Scientist: The target is FK506-binding protein 1 from Aspergillus oryzae: MGVERKIITRGSGPSPASGDKVSIHYTGWIYDPKKANKGFQGKQFDSSRSPGRGPLVVNIGQGKVIKGWDEGVMQMSLGEKSTLTITPDYGYGDKAAGKIPANSTLIFEVELLKIN

The starting binder is this nanobody: EVQLVESGGGLVQPGGSLRLSCAASGFTVSDSFMSWVRQAPGKGLEWIGRINRNGGTYYNPSLKSLVTISRDNSKNTLYLQMNSLRAEDTATYYCAKEVLIIVGSIIIASDPDYWGQGTTVTVSS

Computed backbone of the complex, before any changes:
Amino acid sequence: MGVERKIITRGSGPSPASGDKVSIHYTGWIYDPKKANKGFQGKQFDSSRSPGRGPLVVNIGQGKVIKGWDEGVMQMSLGEKSTLTITPDYGYGDKAAGKIPANSTLIFEVELLKIN
Amino acid sequence: EVQLVESGGGLVQPGGSLRLSCAASGFTVSDSFMSWVRQAPGKGLEWIGRINRNGGTYYNPSLKSLVTISRDNSKNTLYLQMNSLRAEDTATYYCAKEVLIIVGSIIIASDPDYWGQGTTVTVSS
């Protein structure tokens, strides 16, 4: 289980290596099994695309973010847009994180904009 | 008050093993990102590894085969197991609590904000 990646838009560049600085846009939802017709996207809890926001910049593959991002984003190629479905053990586990309840499965739409 | 106290250092022969402990107080280890860092005499700081809030571990690739980070949440204690020790592993070893940065709803580990006093490991033939 952990993280499942489904490509929306293929990338054409390299994939990040552990430790690389990545710039990404993301939108996140709580998984909702009742929303199959919407890709199981429940309540949106965050988006880097909201007005006044910009891409998130972070070092990947070093445990600085949730495991689902570390593994999922490192599989993506530059320019790729994908959905990452992340089980709680690869997310925030049994602890709430802001708007994200404990034991949540998460859906992220992620676009890999820049490596380094 | 946040406190971190390392122990378990000492003299060990090459090829030997040692387990360091880091007793924490003033916060819950399992709610934090925790790191081990070392400093050899006359050298800069070298990051060893991190344990995340949910128990996942990540290591400096050059040290991955030598070390294992674990914790005992009932004792609020972080551990560093070191094996196959070499002379170049002689250093002061520190545990550290890392800053959490929140961007929107995303939690990100950042630089350490609290350090222990360190425990010295000497690997000598």

Where does it sit?

Colleague: Structures and binding effects alike are computed here, not measured. Numbering runs sequentially along each chain, with no antibody scheme.

The binder's CDR3 reaches into a hydrophobic pocket, placing I106 against target Y26, W69 and F108. Its neighbours make backbone hydrogen bonds to target D46, Y92 and K64. CDR2 lies along target G61 to K64 and reaches D89, while D31 in CDR1 forms a salt bridge with target K95. This design is our initial reference, the best so far, on which a variant is built and against which it is judged.

Scientist: What do S30G, S105N and I106L do?

Colleague: Predicted binding is about the same, so the reference stays. In CDR3, N105 trades serine's hydrogen bond to the target F45 backbone for bonds to the A97 and K99 backbones. L106 meets the same aromatic residues as isoleucine, and G30 in CDR1 keeps its backbone bond to target K95. The added contacts bring no net benefit in this combination.

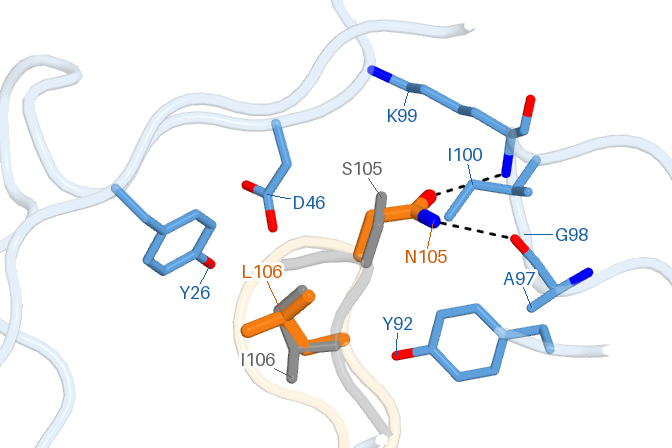
S105N and I106L near target Y26, D46, A97 and K99, with old side chains gray, new ones orange and target residues blue. Here and below, any dashes link polar atoms that lie close in one sampled model; only those that persist from model to model count as bonds in the text.

Scientist: How about N54L with I107L?

Colleague: The modelled interaction gets far stronger, and this variant becomes the reference. In CDR2, position 54 gives up a hydrogen bond to the target D89 backbone and rests against Y92 and G93 instead. L107 keeps its backbone bond and contact with target Y92 while also reaching A97. Better nonpolar coverage around Y92 is a plausible cause, though the two leucines' contributions cannot be separated.

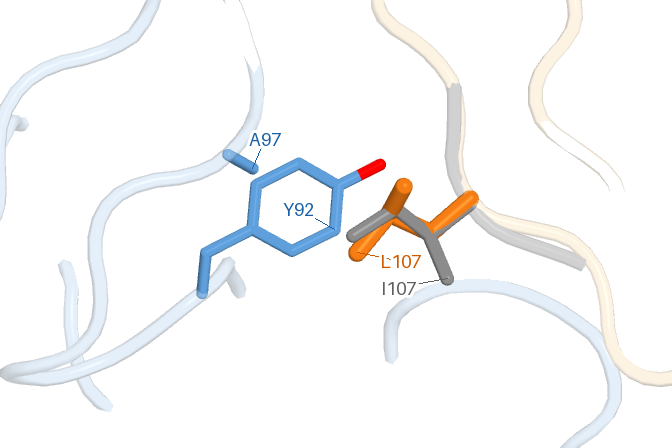
I107L beside target Y92 and A97.

Scientist: And Y58F, I102G and I108V?

Colleague: That variant ranks far worse and is dropped. In the reference, Y58 lies against target Q62 and G63, I108 touches target L56, and I102 has no stable partner. The variant cannot be placed reliably on the target, so there are no new contacts to explain the loss.

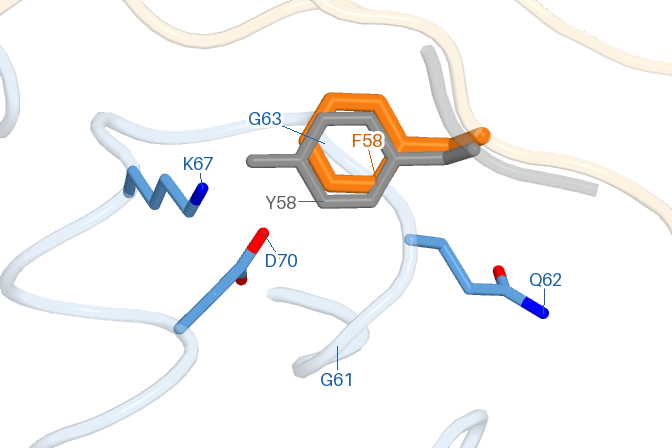
Y58F near target Q62, G63 and D70.

Scientist: What happens with E98D, I108V and A109V?

Colleague: Computed binding goes up slightly, and all three CDR3 substitutions enter the reference. V109 preserves alanine's contact and backbone pairing with target K64. V108 only grazes target L56 and its surroundings, and position 98 makes no lasting contact either way. Binder R50 is no longer close to the like charge of target K64, which may ease repulsion.

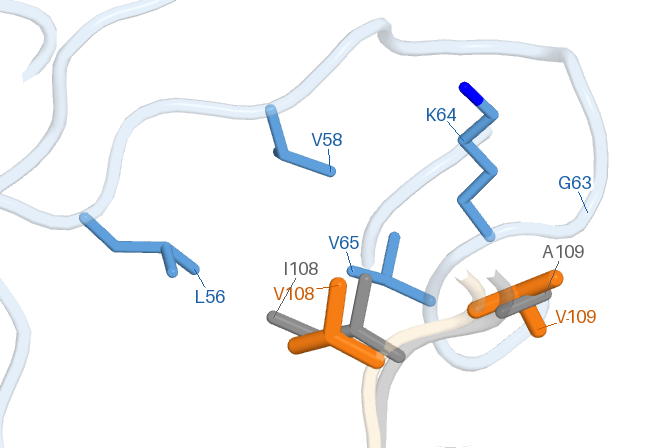
I108V and A109V beside target L56, V58, K64 and V65.

Scientist: What about G56Y, I102G and D113E?

Colleague: The ranking hardly moves, and the reference holds. Where glycine had no steady contact, Y56 in CDR2 lies against target K67 and D89 and hydrogen bonds to the D89 backbone. Binder positions 102 and 113 stay disengaged. Meanwhile binder S30 loses its bond to target K95, and binder R53 comes near that lysine's like charge, possibly offsetting the tyrosine's contacts.

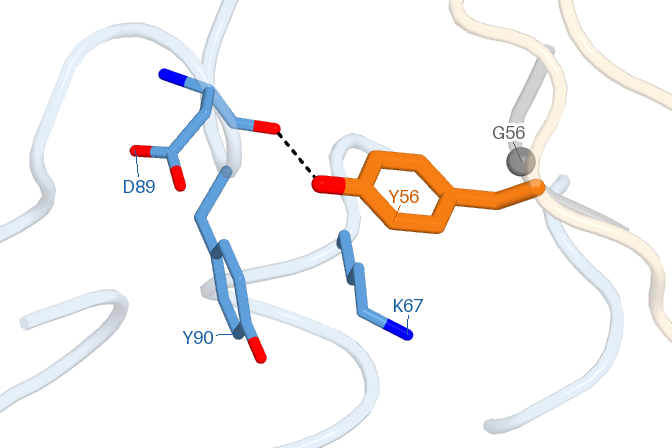
G56Y beside target K67, D89 and Y90.

Scientist: How do L54Q, Y58H and I106L fare?

Colleague: They are expected to reduce affinity greatly, so the variant is set aside. Q54 leaves target Y92 and G93 for K95, which loses its bonds to binder S30 and D31. H58 gives up target Q62 but touches K67 and hydrogen bonds to D70. L106 keeps the same pocket partners, so the CDR2 changes seem the likelier cause.

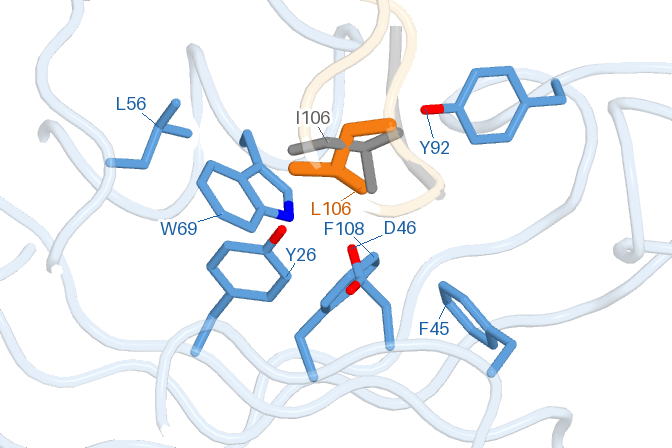
I106L among target Y26, W69, F108 and neighbouring pocket residues.

Scientist: Suppose G56Y is combined with S105N and I106L?

Colleague: Predicted binding is improved, giving a new reference. Y56 again engages target K67 and D89, and L106 takes isoleucine's place in the pocket. N105 stays against target F45 and D46, while its amide, reaching farther than serine's hydroxyl, bonds to the A97 and K99 backbones. Each substitution has appeared in a neutral variant, so the benefit seems to depend on the accompanying residues.

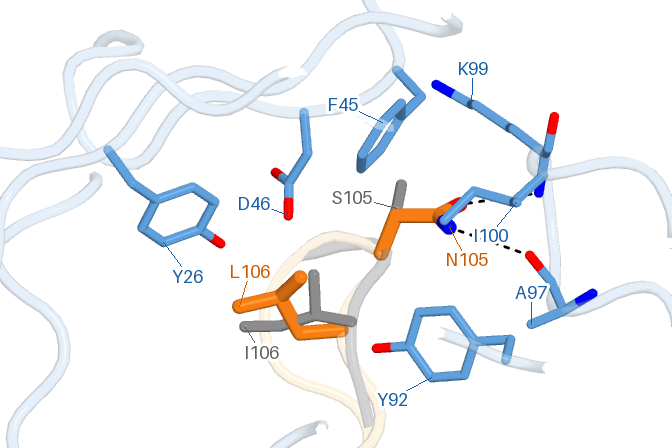
S105N and I106L near target Y26, F45, D46, A97 and K99.

Scientist: What follows from N105S, P112Y and D113E?

Colleague: Computed binding goes down sharply, and none is kept. S105 regains its bond to the target F45 backbone but loses those to A97 and K99. Binder positions 112 and 113 have no persistent target contact before or after, so any effect of theirs is presumably indirect.

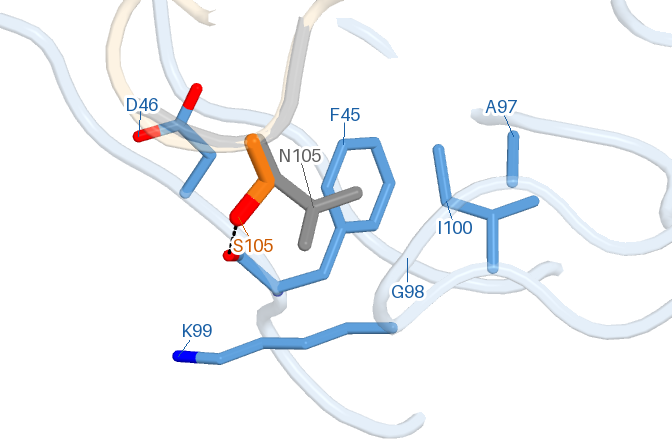
N105S near target F45, D46, A97 and K99.

Scientist: And if N105S and P112Y come with V99R?

Colleague: Predicted binding is essentially unchanged, and so the reference stays. S105 loses the same bonds, while binder R99 and Y112 find no steady partner. Those lost bonds alone therefore cannot explain the previous drop. The two variants differ only at binder positions 99 and 113, and D113E is tolerated in an earlier combination. The contacts leave the difference unexplained.

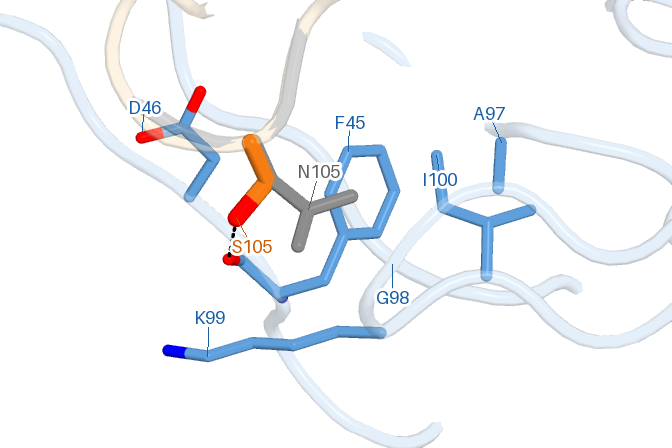
N105S with target F45, D46 and the stretch from A97 to I100.

Scientist: What do D31Y, Y59E and V108Q give?

Colleague: A much weaker modelled interaction, so they are discarded. Y31 leans on target K95, which aspartate only brushes in the reference, and E59 loses a faint contact with target S18. Q108 puts a polar amide against target L56 and V65, plausibly a poor match for those hydrophobic side chains. Binder V103 also loses target L56, and N105 its bond to target A97, suggesting that CDR3 is disturbed.

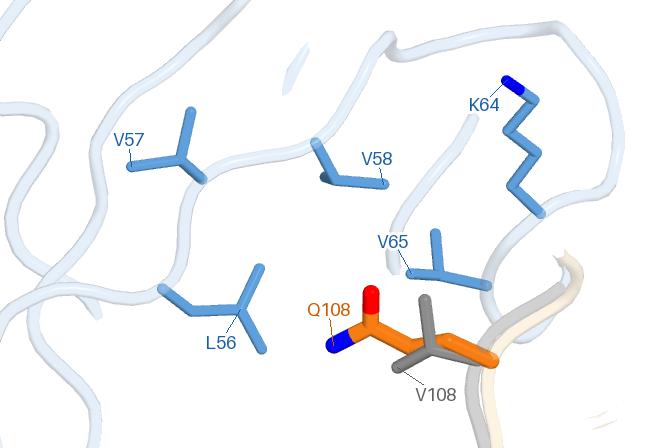
V108Q beside target L56, V58, K64 and V65.

Scientist: How about F33Q, L54I and V103D?

Colleague: Predicted binding is greatly reduced, and the reference stands. D103 gains a salt bridge with target R53 and a backbone bond to Y26, but its charge sits beside hydrophobic L56, where shedding water may be costly. I54 only skims the target surface around G93, where leucine makes firmer contact, and binder Y56 loses its bond to target D89. Binder position 33 remains marginal.

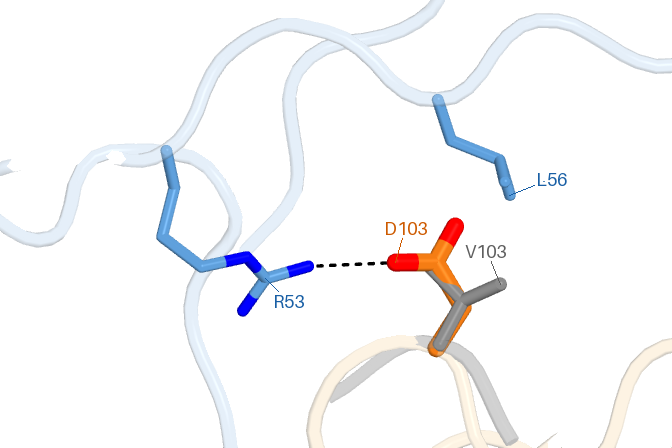
V103D beside target R53 and L56.

Scientist: What is the effect of Y58L, V103A and N105Q?

Colleague: The variant ranks much worse and is not carried forward. L58 touches target G61 and Q62 but loses the ring's contacts with G63 and D70. A103 gains a backbone bond to target Y26 yet no longer reaches L56. Q105 keeps the bond to target K99 but not to A97. The smaller side chains at 58 and 103 may cover the surface less well, though neither is isolated.

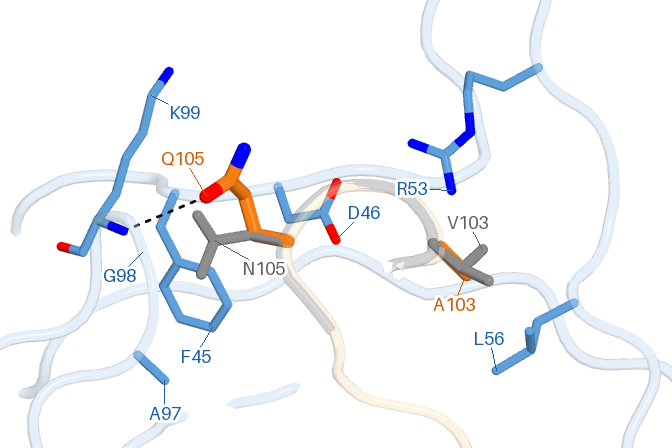
N105Q and V103A near target F45, D46, L56 and K99.

Scientist: And Y56D, N105E and L107M?

Colleague: Computed binding stays about level, leaving the reference in place. D56 and E105 form salt bridges with target K67 and K99, respectively, while the bonds to the target D89 and A97 backbones disappear. M107 retains the hold on target Y92 and adds A97. Charge pairing may simply compensate for what is lost.

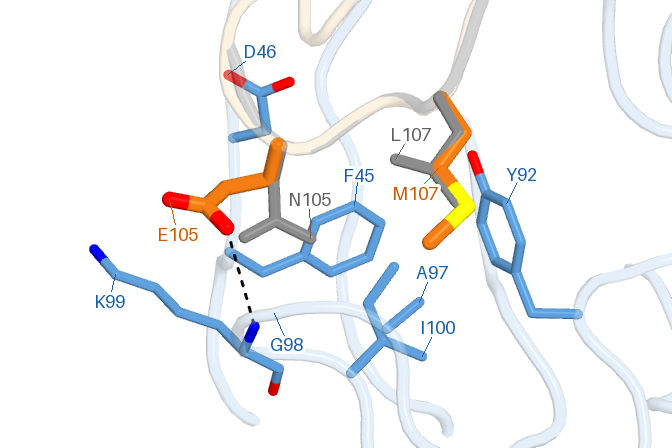
N105E and L107M near target D46, Y92, A97 and K99.

Scientist: What about V103R, L106W and V109Q?

Colleague: The modelled interaction gets far weaker, and the variant is rejected. In the reference, V103 touches target L56, L106 occupies the aromatic pocket, and V109 pairs with target K64. All three replacements are larger, so crowding is conceivable, but no dependable binding geometry emerges to show it.

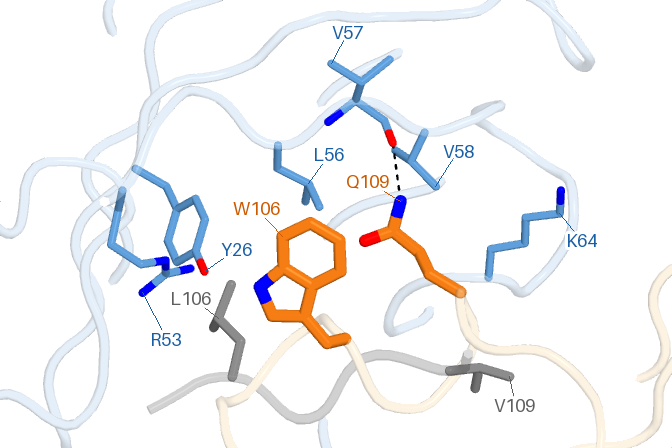
L106W and V109Q near target Y26, L56 and K64, with the old binder overlaid on the new pose.

Scientist: Which design is best overall?

Colleague: The one carrying N54L, G56Y, E98D, S105N, I106L, I107L, I108V and A109V. It ranks far better than the start, and its interface is predicted with confidence.

Its sequence is: EVQLVESGGGLVQPGGSLRLSCAASGFTVSDSFMSWVRQAPGKGLEWIGRINRLGYTYYNPSLKSLVTISRDNSKNTLYLQMNSLRAEDTATYYCAKDVLIIVGNLLVVSDPDYWGQGTTVTVSS

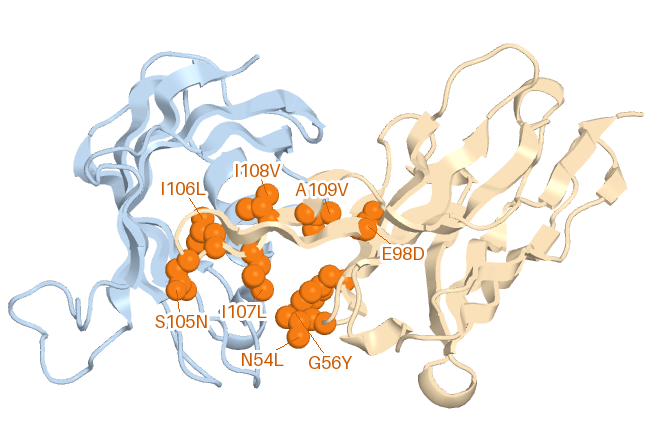
The whole final complex, with the target pale blue, the binder pale orange and side chains that differ from the start as orange spheres.

Scientist: So what does this target want from a binder?

Colleague: The predictions favor a largely aliphatic CDR3: leucine or isoleucine at 106 against target Y26, W69 and F108, valine at 103 against target L56, leucine at 107 on target Y92, and valines at 108 and 109. Backbone hydrogen bonds to target D46, Y92 and K64 hold this loop. Asparagine at 105 spans the pocket rim, although serine and glutamate are tolerated in some combinations.

In CDR2, they favor leucine at 54 by target G93, tyrosine at 56 against target K67 and D89, and tyrosine at 58 over target Q62, G63 and D70.

They disfavor combinations that replace L54 or Y58, put polar or charged side chains at 103 or 108, or enlarge several CDR3 residues around the pocket at once. These lessons come from grouped substitutions, and an added hydrogen bond or salt bridge does not by itself assure better predicted binding.